# Side-chain swaps in a minibinder for a Vibrio N-acetyltransferase

An arginine on a β-strand marks this site on a Vibrio N-acetyltransferase, offering a positive charge and hydrogen-bond donors on a surface it shares with tyrosines, small polar residues and a proline-bearing loop.

Target sequence: MITFEKLVKAHESAILAIQLSENHVKFASTPQAFLSDSTPQIDKVVVRYKGEVVGFFKLDLNYSEYFDFCSGNALGFRTLALDSRMQGKGLGTECMKQLAIYVERNYEMRDYIYLTVNCKNIGAKVCYEKAGFEDTGKLYLNGPAGPQHIMRRKVA

Starting minibinder, 70 residues: MKTLLLAKDVWVKTPKGRFKYFLEQWQKPDGTKEYWAVSTDSREDPSGQLERVRLKGGQKDEDVTEFEIL

Co-folded model of the target and the binder:
């Protein structure tokens, strides 16, 4: 069973123990970068699997204030990191399915969850599609590592 | 196999302006260094993906203001 909860101080040692693999999936952040991010409009969320802290992600509450590609009610997702010891269990897709439920329960008045993914990261795009995200057909061209697919999923 | 040597916020000059990145310096087993960066600023990078980077010449590791994303 996968569950999500907001980051608190008690999680920090478990977050720092997360092992990330370069070879499988590009990550939104490292444990150190995740914990150090103090941006006020970013909600930092911890992923548990069978009671163990296994990952993290960020939700951007003000995504529409920065980007024209999404509605004023959109919630931004700044990609998932999962412990490499959890590889091969389908947890990436399951997390992204649970994300919509979590957003519905914990964030009011949100119509869509938006994300972008570098066009080179085919594996992540497939993972998001399996979880019910749709490719909008539009690109974000100003990505620092090249163009990014703009994807979204309806909340609820 | 790799050892983390440095992890800190840096302010990086890009074609779009100056943005905050979190820079990590790792030492590989052969003694060479590699650098990774993630934008913590949504205005710079809506995805916020971790990227391999190359430092521009003439910079000290603790004073990075410019890099190339590989």
């Amino acid at each position: 069973m996968i569950t999500f909860e907001k980051l608190v101080k008690a999680h920090e040692s478990a977050i720092l123990a997360i092992q990330l693999s370069e070879n499988h999936v590009k990550f939104a952040s490292t444990p150190q970068a995740f914990l150090s991010d103090s941006t006020p409009q970013i909600d930092k969320v911890v992923v548990r699997y069978k009671g163990e802290v296994v990952g993290f992600f960020k939700l951007d509450l003000n995504y529409s204030e920065y980007f024209d590609f999404c509605s004023g009610n959109a919630l931004g997702f700044r990609t998932l990191a999962l412990d490499s010891r959890m590889q091969g269990k389908g947890l990436g897709t399951e997390c992204m399915k649970q994300l919509a439920i979590y957003v519905e329960r914990n964030y009011e008045m949100r119509d869509y969850i938006y994300l972008t993914v570098n066009c080179k990261n085919i594996g992540a795009k497939v993972c998001y599609e399996k979880a019910g995200f749709e490719d909008t057909g539009k690109l974000y061209l100003n990505g620092p590592a090249g163009p990014q697919h703009i994807m979204r999923r309806k909340v609820a | 196999m790799k050892t983390l040597l440095l992890a800190k916020d840096v302010w990086v000059k890009t074609p779009k302006g100056r943005f905050k990145y979190f820079l990590e310096q790792w030492q590989k087993p052969d003694g060479t260094k590699e650098y990774w960066a993630v934008s913590t600023d949504s205005r710079e990078d809506p995805s916020g993906q971790l990227e391999r980077v190359r430092l521009k010449g003439g910079q000290k590791d603790e004073d990075v203001t410019e890099f190339e994303i590989l």

Every structure and every effect on binding described here is computed rather than measured.

That arginine is target R78. At the start, the binder loop from S42 to S47 lies against it and against target Y63, Y66, T116, Y140 and Q148. On the binder's strands, F22 covers the target helix at Q32, A33 and S36, while I69 meets the target loop at P144 and A145. Each variant is built on the current lead, initially this design.

## E51F

Against the starting design, E51F is predicted to bind better. Binder E51, on strand 4, forms a salt bridge with target K26 and rests on A145. Phenylalanine gives up the bridge but covers both P144 and A145, suggesting that a ring on this nonpolar patch is worth more than the charge pair. E51F becomes the current lead.

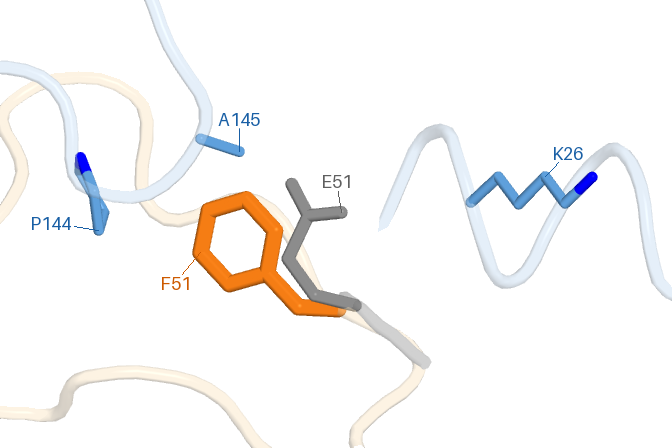
E51F beside target K26, P144 and A145, with the old side chain gray, the new one orange and target residues blue. The close-ups each come from a single predicted structure, whose polar contacts are dashed; the text counts only contacts that most of the models share.

## Q49P

The computed verdict on Q49P is strongly destabilizing for binding. Binder loop residue Q49 hydrogen-bonds to the backbone of target K26; with proline there, the binder cannot be placed reliably. Proline removes the side-chain amide and restricts the backbone, either of which could unsettle the loop. Q49 stays.

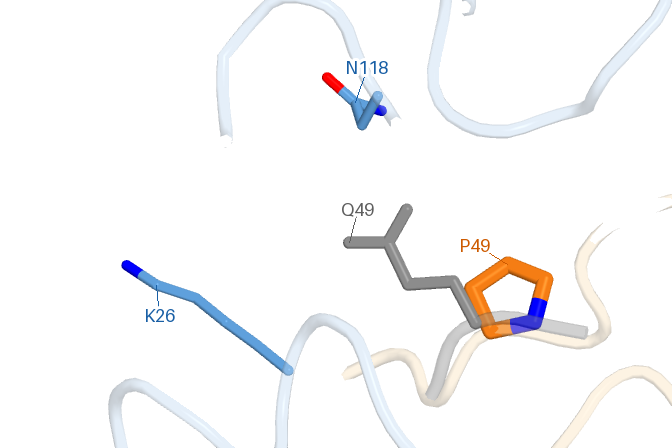
Q49P with target K26 and N118.

## S47V

The modelled interaction of S47V loses a great deal of strength against the current lead. Binder S47 hydrogen-bonds through its backbone to target T116, whereas the variant has no dependable docked position. Valine has the same backbone groups, so the likely problem is bulk that keeps the loop from approaching closely. The swap is dropped.

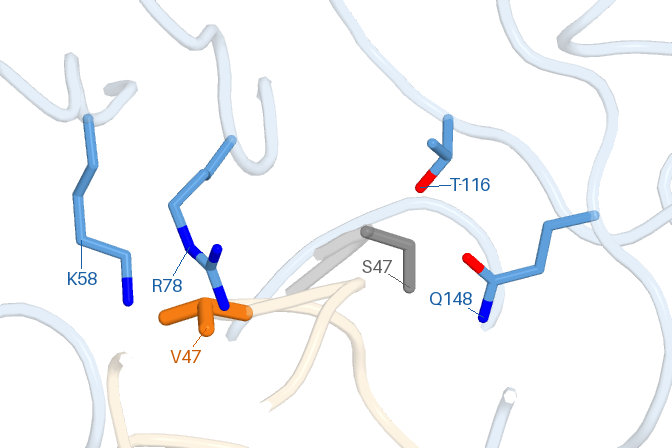
S47V laid onto the earlier design's pose, with target K58, R78, T116 and Q148.

## V38M

For V38M, predicted affinity goes down. Binder V38, on strand 3, only grazes target S29 and A33, and methionine settles against both. The fuller contact does not explain the loss, though confining a flexible, nonpolar chain in partly polar surroundings may carry a cost. The lead is unchanged.

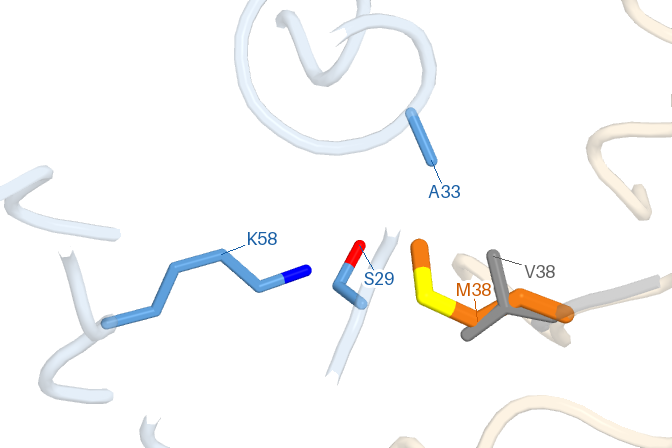
V38M with target S29, A33 and K58.

## F51D

Compared with the current lead, F51D is predicted to bind far worse. The binder ring that covers target P144 and A145 is gone, and no convincing complex emerges. A short, charged aspartate is probably a poor partner for these nonpolar side chains, which cannot replace the water it would shed. F51 is retained.

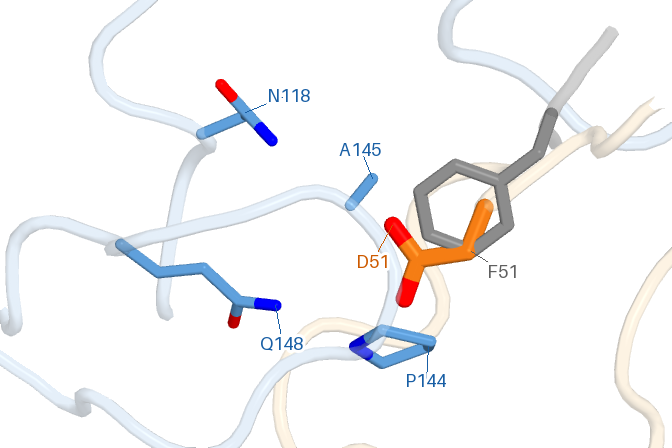
F51D with target N118, P144, A145 and Q148.

## D45P

D45P is computed to destabilize binding. Binder loop residue D45 lies against target P144 and hydrogen-bonds to Q148, while its backbone bonds to R78. Proline keeps the R78 bond but trades the rest for a backbone bond to target Y63 and packing against F67, T116 and Y140.

Its neighbour, binder P46, loses hold of Y63, which suggests that the loop has shifted. Binder K16 also loses its bond to target N142. New contacts from binder T14, K16 and F19 to target G143 and P144 apparently do not compensate, and D45 stays.

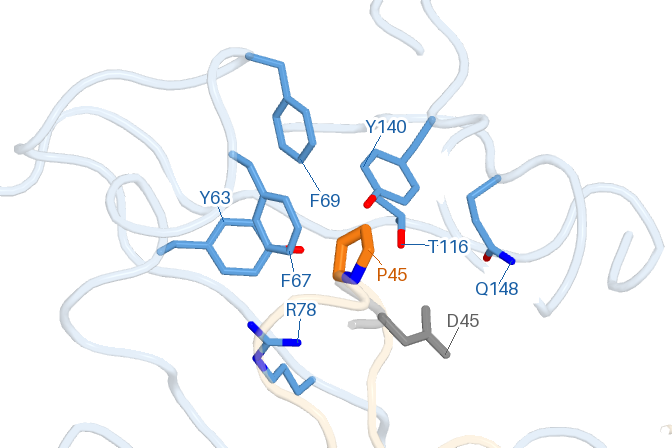
D45P with target Y63, F67, R78, T116, Y140 and Q148.

## F22L/S47V

F22L/S47V is expected to interact far more weakly than the current lead. It shrinks the binder's strand 2 contact with target Q32, A33 and S36 and enlarges the loop residue beside T116, leaving the binding geometry unresolved. S47V alone is already very damaging, so the effect of F22L cannot be read here. Neither swap is kept.

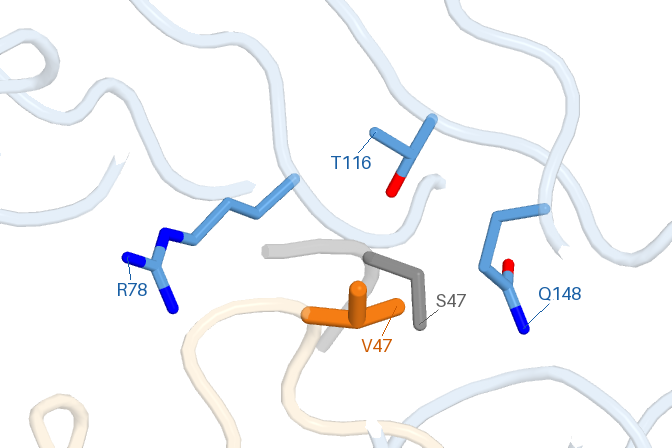
The S47V swap with target R78, T116 and Q148.

## P46L

Predicted affinity falls sharply with P46L. Binder P46 nestles among target Y63, F67, F69, T116 and Y140, with backbone hydrogen bonds to Y63 and R78. Leucine yields no trustworthy pose. Proline's compact ring probably both fits this aromatic pocket and shapes the loop, a combination that hydrophobicity alone cannot supply. P46 stays.

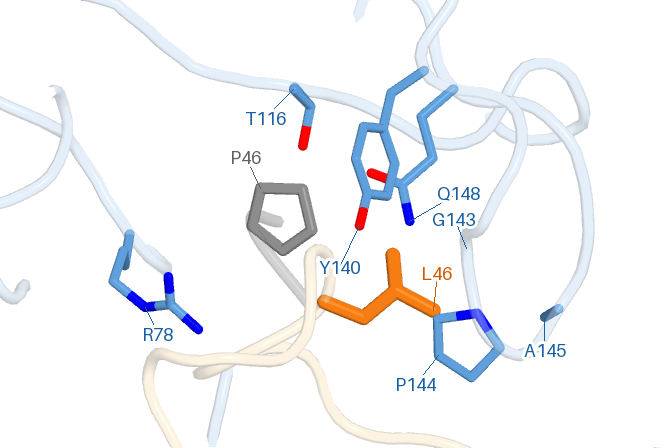
P46L laid onto the earlier design's pose, with target R78, T116, Y140, P144 and Q148.

## K2L

The predicted binding of K2L is about equal to that of the current lead. Binder K2, near the N-terminus, only brushes target E22, and leucine makes no lasting contact. A backbone hydrogen bond appears between binder L50 and target A28 without evident benefit. Position 2 seems peripheral, and the lead keeps lysine.

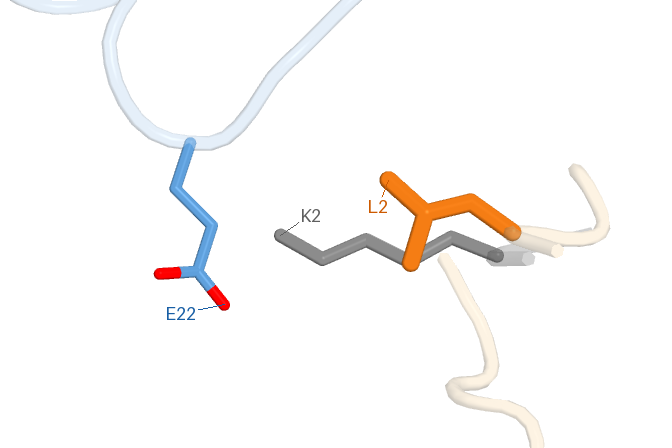
K2L with target E22.

## Y21L/S47L

The modelled verdict on Y21L/S47L is severely destabilizing for binding. In the lead, binder Y21 on strand 2 skims target P144, and the S47 backbone bonds to target T116. The variant's placement is uncertain. Crowding at position 47 would agree with the valine result, although Y21L may contribute. Both swaps are discarded.

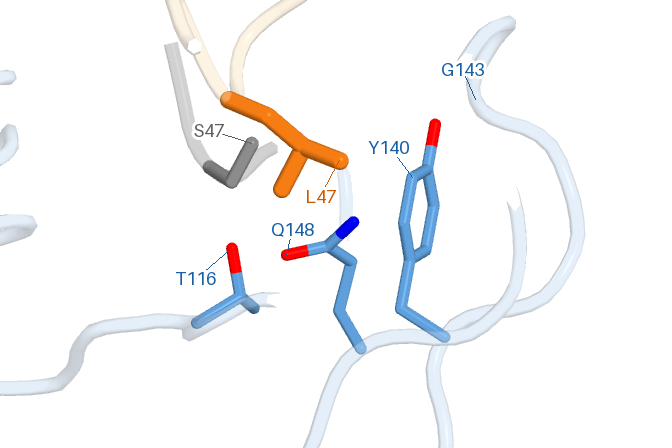
The S47L swap with target T116, Y140, G143 and Q148.

## L4K/S39E

L4K/S39E loses much of the lead's predicted binding strength. Binder L4, on strand 1, leans on target Q32, while binder S39, on strand 3, has no persistent partner. The variant gives no reliable complex to inspect. Lost packing at position 4 or an awkward charge at 39 could be responsible, and neither swap carries forward.

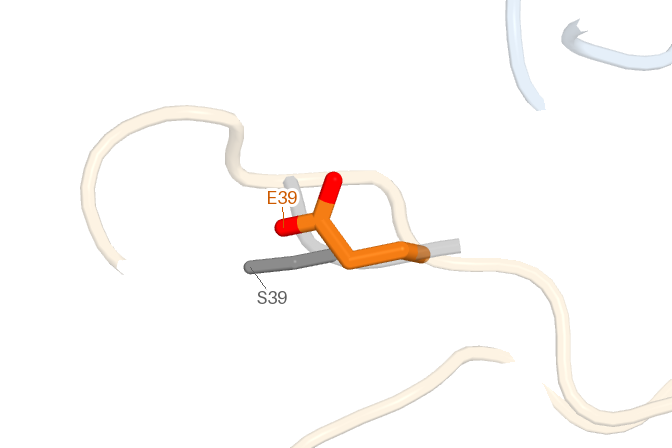
The S39E swap, with no target residue near enough to be drawn.

## Q49M/L50D

Computed affinity drops steeply for Q49M/L50D. In the lead's loop, Q49 bonds to the backbone of target K26, and L50 sits against target V25 and T30. The variant finds no settled position. Methionine lacks glutamine's amide and aspartate brings charge to a packing contact, so either could be at fault. The lead stands.

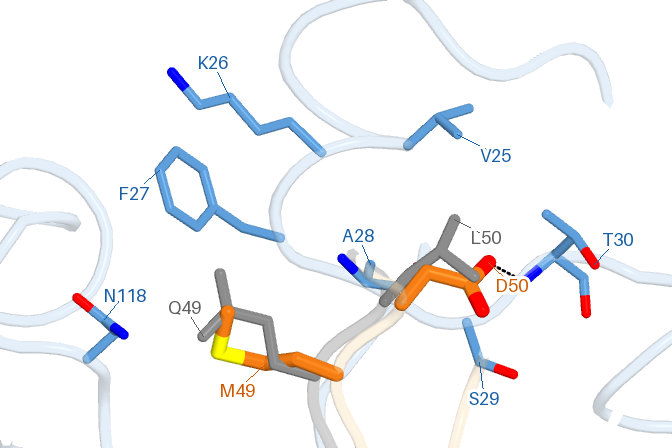
Q49M/L50D with target V25 through T30 and N118.

## Q25V/V38E

Set against the current lead, Q25V/V38E is predicted to bind better. Binder position 25, on strand 2, has no steady target contact before or after. Binder E38 turns valine's glancing contact with target S29 and A33 into packing, hydrogen-bonds to S29 and forms a salt bridge with K58.

Nearby, binder S39 and S42 gain hydrogen bonds to target R78, and the binder R43 backbone bonds to Y140. Binder P46 loses its R78 bond and its packing against Y63 and F69. Given the methionine result, polar complementarity at 38 is a plausible cause of the gain, but no variant separates the swaps. Both enter the lead.

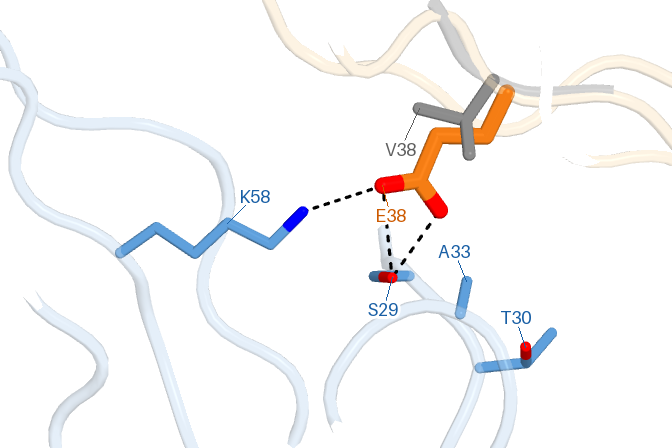
The V38E swap with target S29, T30, A33 and K58.

## Q49Y

Q49Y is computed to be strongly destabilizing for binding. Binder Q49 now makes only light contact with target N118. Tyrosine presses against F27, N118 and Q148 and bonds to the N118 backbone, while binder E44 and P46 also gain contacts.

However, the backbone bonds from binder S47 to target T116 and from binder R43 to target Y140 disappear, as does binder T40's packing against target D37. The large ring seems to win its contacts by displacing the loop. Q49 stays.

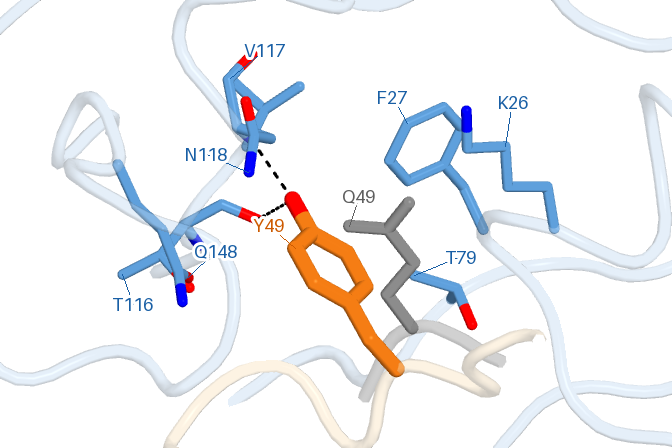
Q49Y with target K26, F27, T116, N118 and Q148.

## T40V/F51Y

The modelled interaction of T40V/F51Y gains strength over the current lead. Binder loop residue T40 rests on target D37, whereas valine lightly touches D37, T39 and R78. Binder Y51 covers target P144 and A145 just as phenylalanine does. These contacts do not explain the gain or assign it to either swap. The pair is carried forward.

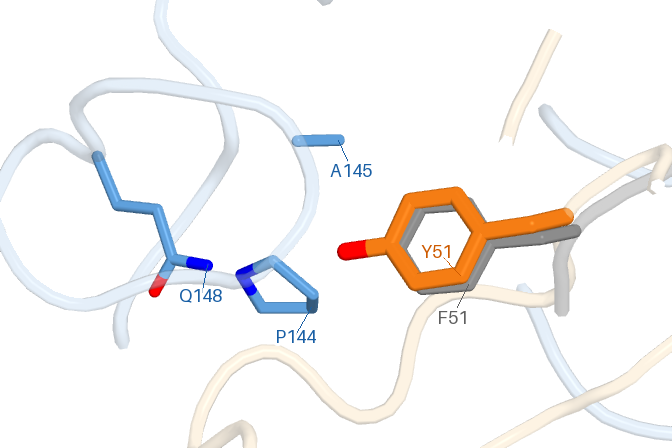
The F51Y swap with target P144, A145 and Q148.

## S47A

Predicted affinity is essentially flat for S47A. Binder A47 preserves serine's backbone hydrogen bond to target T116. Alongside the valine and leucine variants, this suggests that small size matters here and the hydroxyl is dispensable. The lead keeps serine.

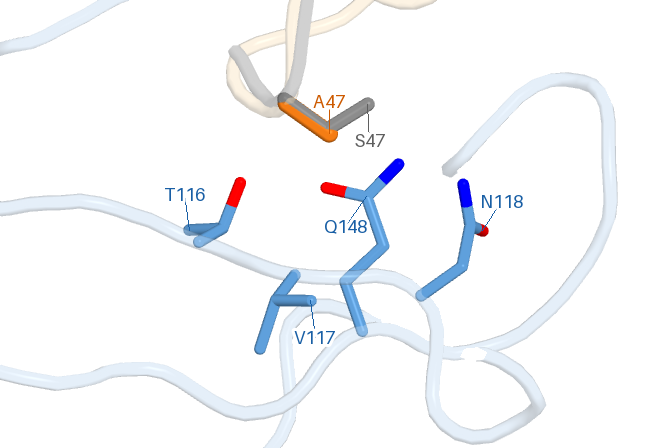
S47A with target T116, V117, N118 and Q148.

## The final design: Q25V/V38E/T40V/E51Y

The best design overall comes from the T40V/F51Y variant, and its predicted binding is far better than the start's, with a confidently modelled interface.

Final sequence: MKTLLLAKDVWVKTPKGRFKYFLEVWQKPDGTKEYWAESVDSREDPSGQLYRVRLKGGQKDEDVTEFEIL

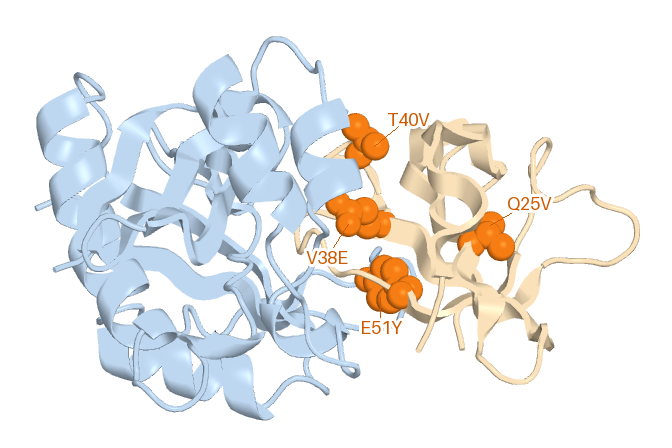
The whole final complex, with the target pale blue, the binder pale orange and the side chains that differ from the start as orange spheres.

## What this target wants from a binder

The predictions favor a closely fitted loop that hydrogen-bonds through its backbone: binder S39 and D45 to target R78, R43 to Y140, P46 to Y63, and S47 to T116. That loop does best with aspartate at 45 reaching target Q148, proline at 46 in the aromatic pocket, and serine or alanine at 47.

Around the loop, they favor an aromatic ring at binder position 51 over target P144 and A145. Glutamate at 38 appears to suit target S29 and A33, though its salt bridge to K58 is not a steady feature of the final model. It is tested only alongside Q25V, just as valine at 40 is tested only with F51Y. Binder L4 and F22 on the target helix, E24 and L50 at target T30, and S42 at target D60 and R78 remain in the interface, but their individual worth is untested.

The predictions disfavor larger residues at binder positions 46 and 47, proline at 45, proline or tyrosine in place of Q49, methionine at 38 and an acidic residue at 51. Added packing is not expected to help when it costs the loop its existing hydrogen bonds.